The target was photosystem I assembly protein Ycf3 from Synechococcus sp.

Target sequence: MPRSNRNDNFIDKSFTVMADLIVKLLPINARAKEAYVYYRDGLSAQNDGDYAEALENYEESLKLEENPIDRGETLKNMAIIYMSNGEEDRALATYQKALDENPKQPSCLKNMGLIFEKRGRTAEEEGRRDDADGWFDQAAEVWTQAVRLNPGGYLDIENWLKSTGRSNVDVYF

Starting nanobody, numbered sequentially along the chain: QLQLVESGGGLVQAGGSMRLSCAASRNLEDYSSGWHRQAPGKQRELVAKIVLVFLYYADSVKGRFTISRDNTKNTVYLQMNSLKVEDTAVYYCAARGLGSGKTYWGQGTQVTVSS

All structures and binding effects described here came from computational prediction, not from laboratory measurement.

The first trial was S32->A + K49->R, in the binder's CDR1 and CDR2. The starting design had no reliable pose, so neither old residue had assignable contacts. In summary, the pair was a predicted setback. The variant could not be placed reliably either, which left the cause unexplained, and the start remained the incumbent.

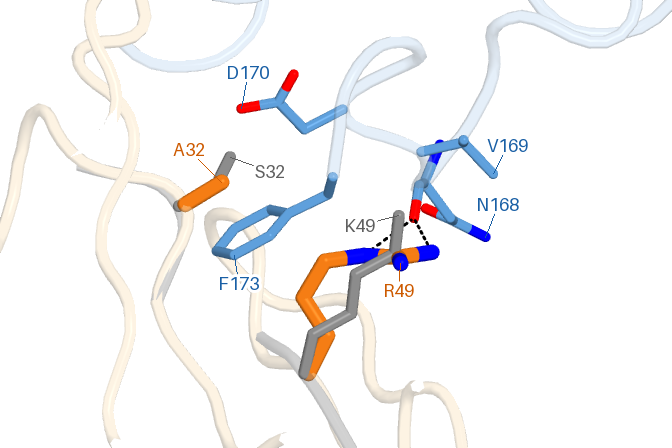
S32->A + K49->R near target N168, V169, D170 and F173, with the old binder overlaid on the new pose, old side chains gray, new ones orange and target residues blue. Only one of the repeated predictions is pictured each time, with dashes for its possible hydrogen bonds; the text counts only contacts that most of the models share.

Trial 2 made S32->T + S100->T, in CDR1 and CDR3, again with no trustworthy contacts to start from. Predicted binding went up, and this variant became the incumbent. In a now credible pose, binder T32 rested against target F173, and the backbone of binder T100 hydrogen-bonded to target Q138. Threonine's extra methyl may have suited the aromatic ring, but neither substitution was tested alone.

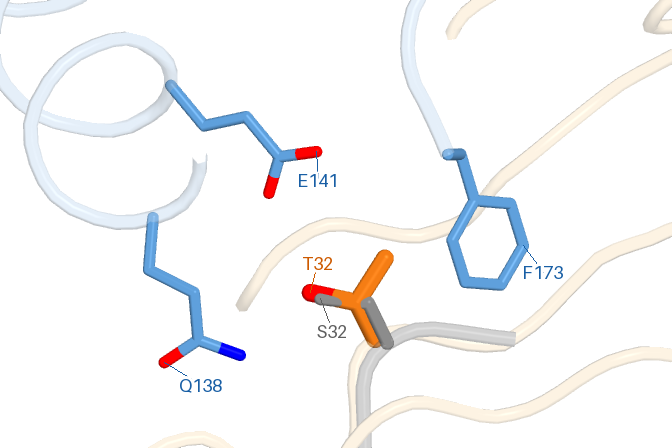
S32->T with target Q138, E141 and F173.

Trial 3, R96->Y, replaced a CDR3 arginine that lay against target F173. The effect on modelled binding was strongly negative, and no dependable pose remained. A rigid, neutral ring probably could not stand in for a flexible cation beside F173 and the target's nearby acidic residues.

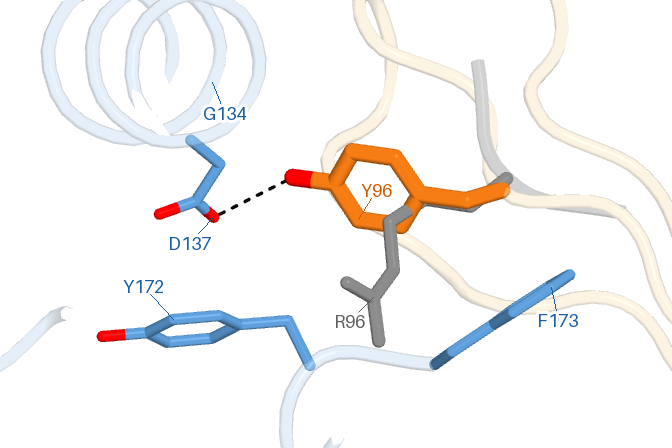
R96->Y near target G134, D137, Y172 and F173, with the old binder overlaid on the new pose.

Trial 4 was G97->D, at a CDR3 glycine whose backbone hydrogen-bonded to target Q138. Going by the prediction, it probably impaired binding severely. The binder lost its defined placement, perhaps because the loop needed glycine's small size or backbone freedom.

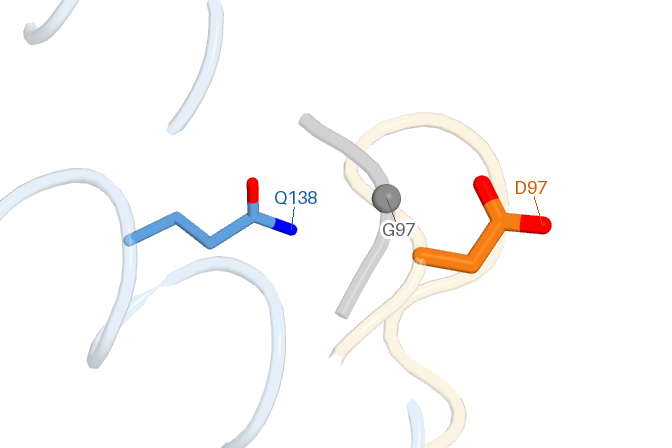
G97->D beside target Q138.

Trial 5, A95->F, enlarged a CDR3 residue that only grazed target F173. The change seemed to do nothing much for computed binding. The phenylalanine also just grazed F173, suggesting that its added bulk found little to cover, although some contacts shifted elsewhere. It was not kept.

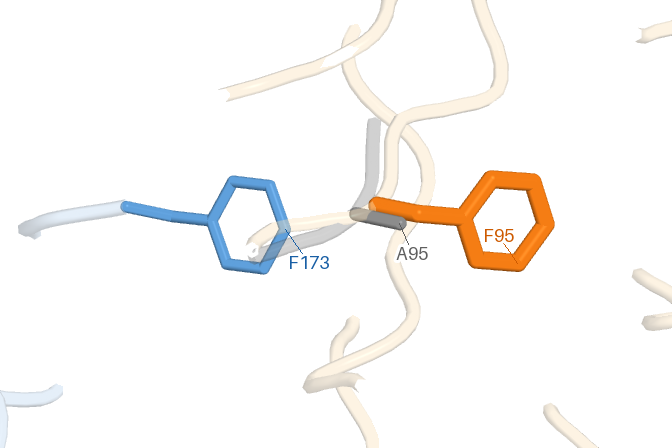
A95->F beside target F173.

Trial 6 made A94->H, at a CDR3 alanine that sat directly against target F173. This was expected to weaken the complex. No convincing pose emerged, and a likely reading was that a larger, polar ring did not fit where a methyl had.

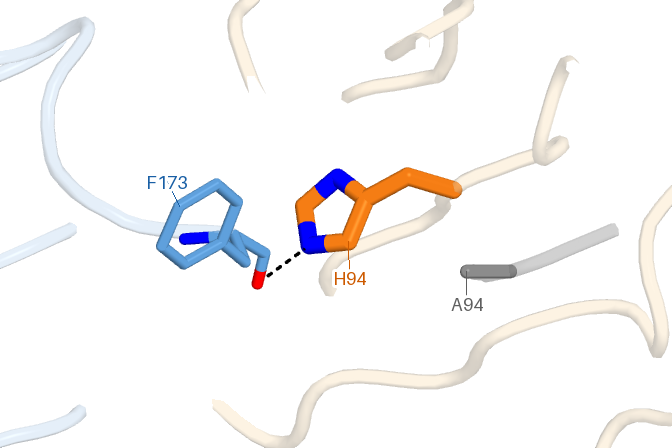
A94->H beside target F173.

Trial 7, V53->I, lengthened a CDR2 side chain that touched target D100 and P103. It amounted to a slight predicted setback. The isoleucine met target L99 instead, while binder E29 and L52 lost contacts with target Q96. The extra carbon may have nudged this edge of the interface out of register, outweighing contacts gained elsewhere.

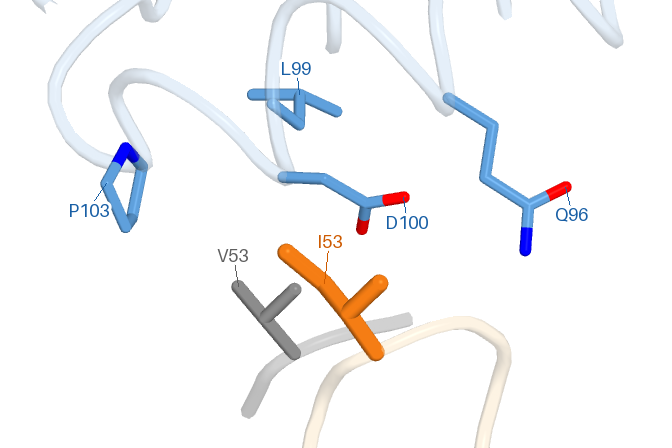
V53->I with target Q96, L99, D100 and P103.

Trial 8 was G99->F, at a CDR3 glycine that brushed target R119, W135 and Q138. Predicted binding rose sharply, making this the new incumbent. The ring lay against target D89, L92 and A93, and the residue's backbone hydrogen-bonded to target R119. The gain plausibly came from burying helix surface that glycine had left uncovered.

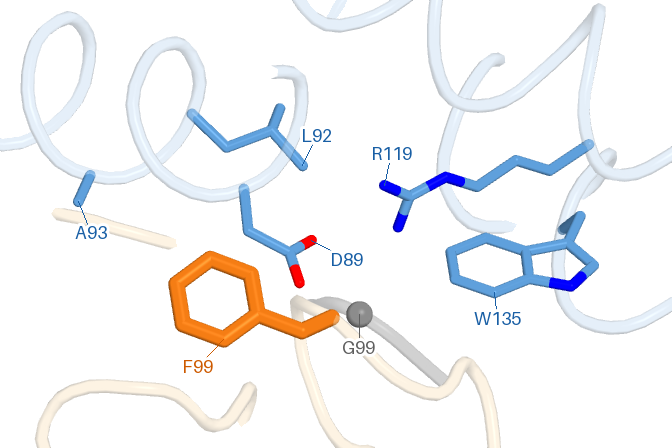
G99->F with target D89, L92, A93, R119 and W135.

Trial 9, E29->Y, changed a CDR1 glutamate whose backbone hydrogen-bonded to target Q96. The effect on computed binding was positive, and the substitution was carried forward. Tyrosine kept that bond, packed against target Q96 and D100, and added a hydrogen bond to D100. A neutral ring with a donor hydroxyl likely suited this acidic neighbourhood better than a carboxylate.

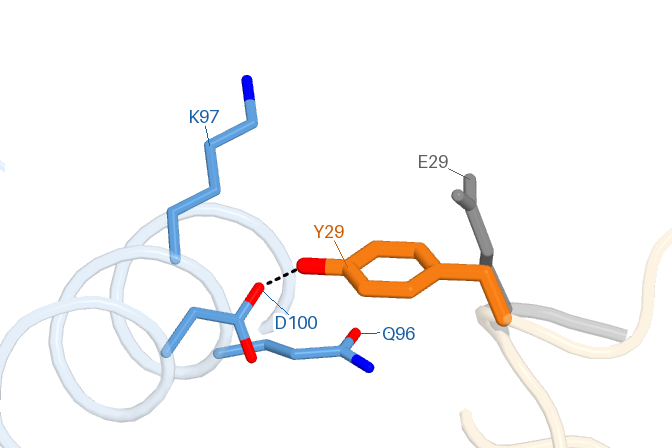
E29->Y with target Q96, K97 and D100.

Trial 10 made G101->S in CDR3, where glycine had only marginal contact with target W135 and Q138. It probably made no real difference to modelled binding, and the incumbent stayed. Serine hydrogen-bonded to target D131 and also touched target G134 and W135. Losses elsewhere, including the backbone bond from binder F99 to target R119, may have cancelled the benefit.

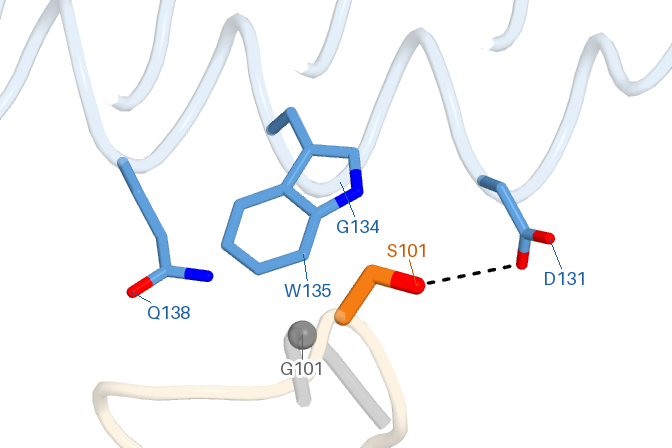
G101->S with target D131, G134, W135 and Q138.

Trial 11, L98->F, replaced a CDR3 leucine that skimmed target Q96, F116, W135 and Q138. The change seemed neither to help nor to hurt predicted binding and was not kept. Phenylalanine reached target M112 and F116 and made a backbone hydrogen bond to Q138. However, binder V53 left target P103 and binder F99 lost its bond to target R119, so the ring apparently traded one set of contacts for another.

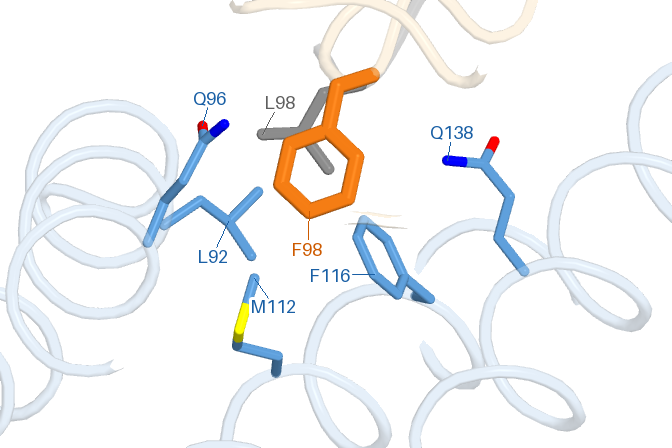
L98->F with target L92, Q96, M112, F116 and Q138.

Trial 12 combined Y56->W + T103->M. In CDR2, Y56 had touched target R148 and V169 and hydrogen-bonded to the backbone of target E141, while T103 in CDR3 had leaned on target F173. The pair was expected to leave the complex about as stable, so the incumbent stood. Tryptophan retained only V169 and methionine still met F173, which suggested some tolerance at both positions.

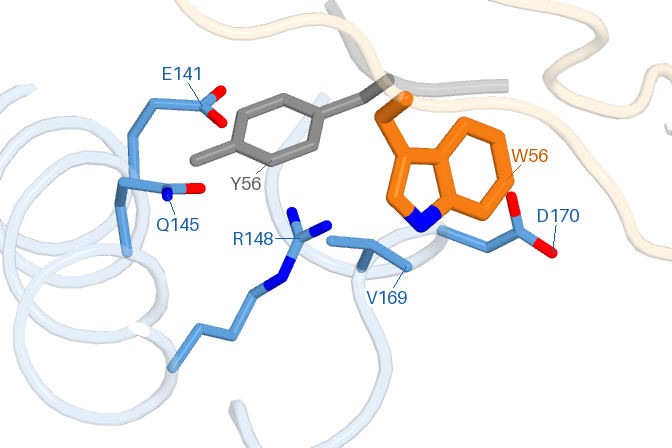
Y56->W with target E141, Q145, R148, V169 and D170.

Trial 13, Y56->K, put a positive charge in place of that same tyrosine beside target E141, R148 and V169. Overall, the prediction was a neutral change, and tyrosine stayed. Lysine formed a salt bridge with E141 but also sat close to the positive R148, so attraction and repulsion may have balanced.

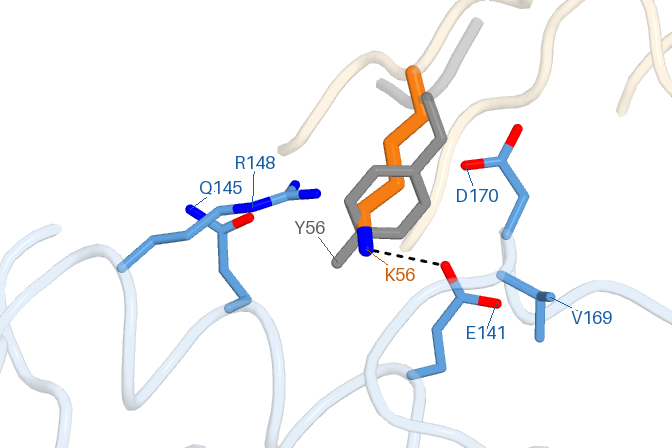
Y56->K with target E141, Q145, R148, V169 and D170.

Trial 14 was Y29->H + L52->F. Binder Y29 had packed against and hydrogen-bonded to target Q96 and D100, and L52 in CDR2 had touched target Q96 and M112. Computed binding fell steeply. Histidine still bonded to both partners, though it no longer packed against D100, and phenylalanine added target L99. Further off, binder V53 lost target D100, and binder R96 lost its contact with target Q138 and its salt bridge to target E141. Those knock-on losses may explain the drop, but neither substitution could be blamed alone.

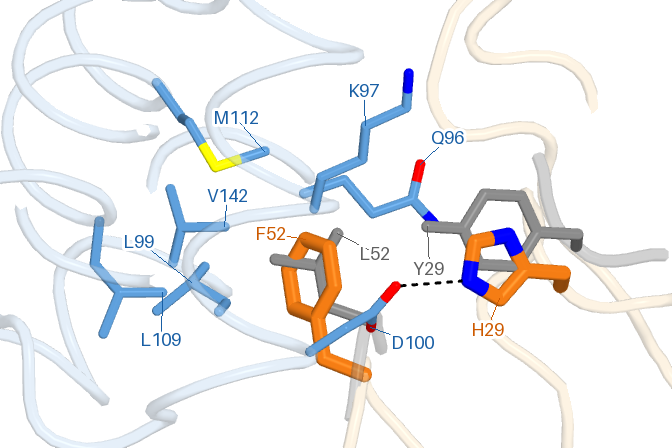
Y29->H + L52->F with target residues including Q96, L99, D100 and M112.

Trial 15, G97->V, returned to the CDR3 glycine, which in this incumbent scarcely reached target Q138. The effect on predicted binding was strongly negative. Valine made a backbone hydrogen bond to Q138, but neighbouring binder R96 lost its packing there, amid other shifts. Since both an acidic and a hydrophobic replacement fared badly, the loop's shape probably depended on glycine.

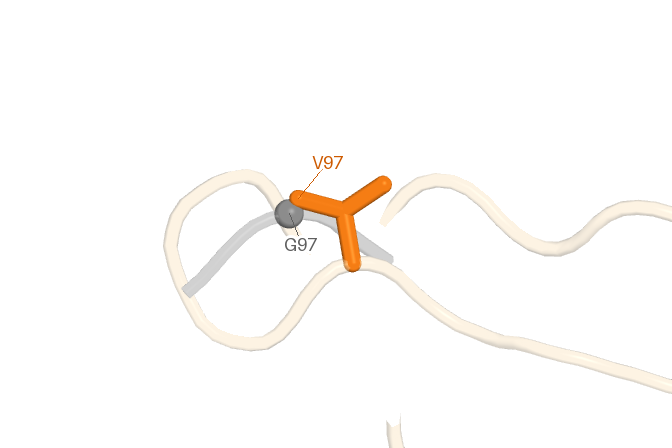
G97->V, with no target residue near enough to be drawn.

Trial 16 made V51->D + F99->R. In CDR2, V51 had rested against target E141, while binder F99 had covered target L92 and A93 and bonded through its backbone to target R119. As modelled, the pair probably impaired binding badly, and the pose became unreliable. Aspartate may have repelled E141, and arginine may have suited a nonpolar patch near R119 poorly, but the two effects were not separated.

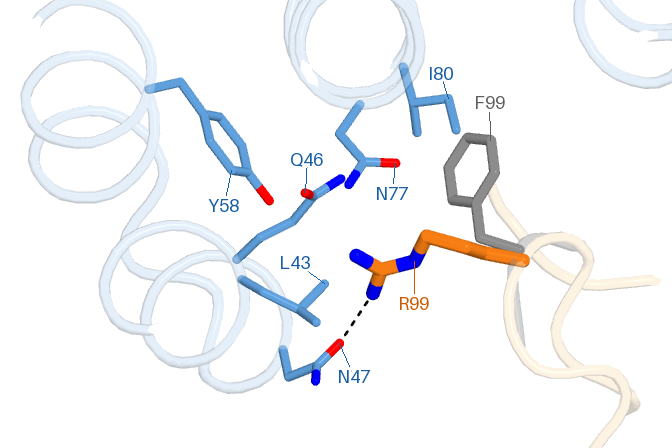
F99->R near target L43, Q46, N47, Y58, N77 and I80, with the old binder overlaid on the new pose.

Trial 17, Y56->E, placed an acid where the CDR2 tyrosine had contacted target E141, R148 and V169. The change seemed to do little to predicted binding and was not adopted. Glutamate formed a salt bridge with R148 and a hydrogen bond to target Q145. With both charges within reach, this position apparently offered a partner to quite different side chains.

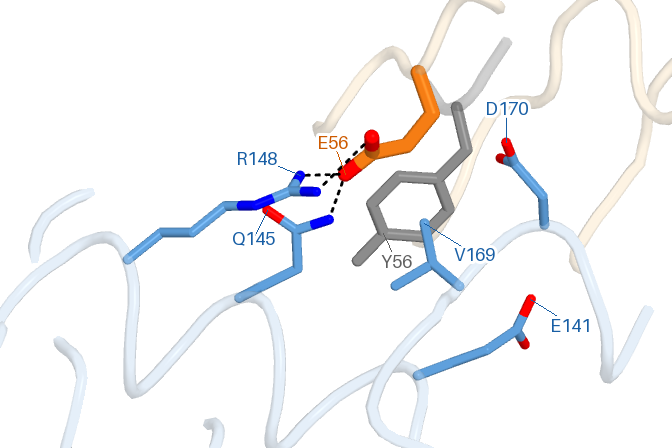
Y56->E with target E141, Q145, R148, V169 and D170.

The best design overall was the incumbent from trial 9, carrying E29->Y + S32->T + G99->F + S100->T. It had a confidently modelled interface and was predicted to bind far better than the start.

Its sequence: QLQLVESGGGLVQAGGSMRLSCAASRNLYDYTSGWHRQAPGKQRELVAKIVLVFLYYADSVKGRFTISRDNTKNTVYLQMNSLKVEDTAVYYCAARGLFTGKTYWGQGTQVTVSS

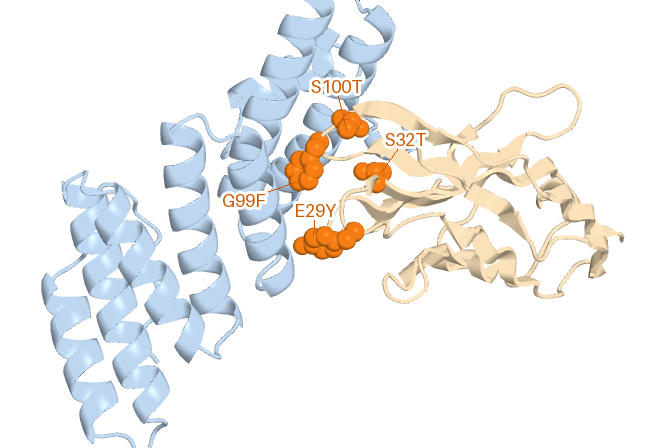
The whole final complex, with the target pale blue, the binder pale orange and side chains that differ from the start as orange spheres.

Against this target, the predictions favored two aromatic side chains on the binder: phenylalanine at 99 to cover target L92 and A93, and tyrosine at 29 to pack and hydrogen-bond at target Q96 and D100. In the best design, binder T32, H36, K49, A94, R96 and T103 surrounded target F173, with K49 and R96 also forming salt bridges to target E141, while binder K62 paired with target D170. The hydrophobic CDR2 residues L52, V53 and F54 covered the surface around target M112, P103 and L109.

The predictions also favored keeping alanine at binder position 94, arginine at 96, glycine at 97 and, more mildly, valine over isoleucine at 53. They disfavored S32->A + K49->R, Y29->H + L52->F and V51->D + F99->R, each judged only as a pair. Binder positions 56, 95, 98, 101 and 103 tolerated the substitutions tried without a clear gain, so a new contact was best weighed against whatever it displaced elsewhere.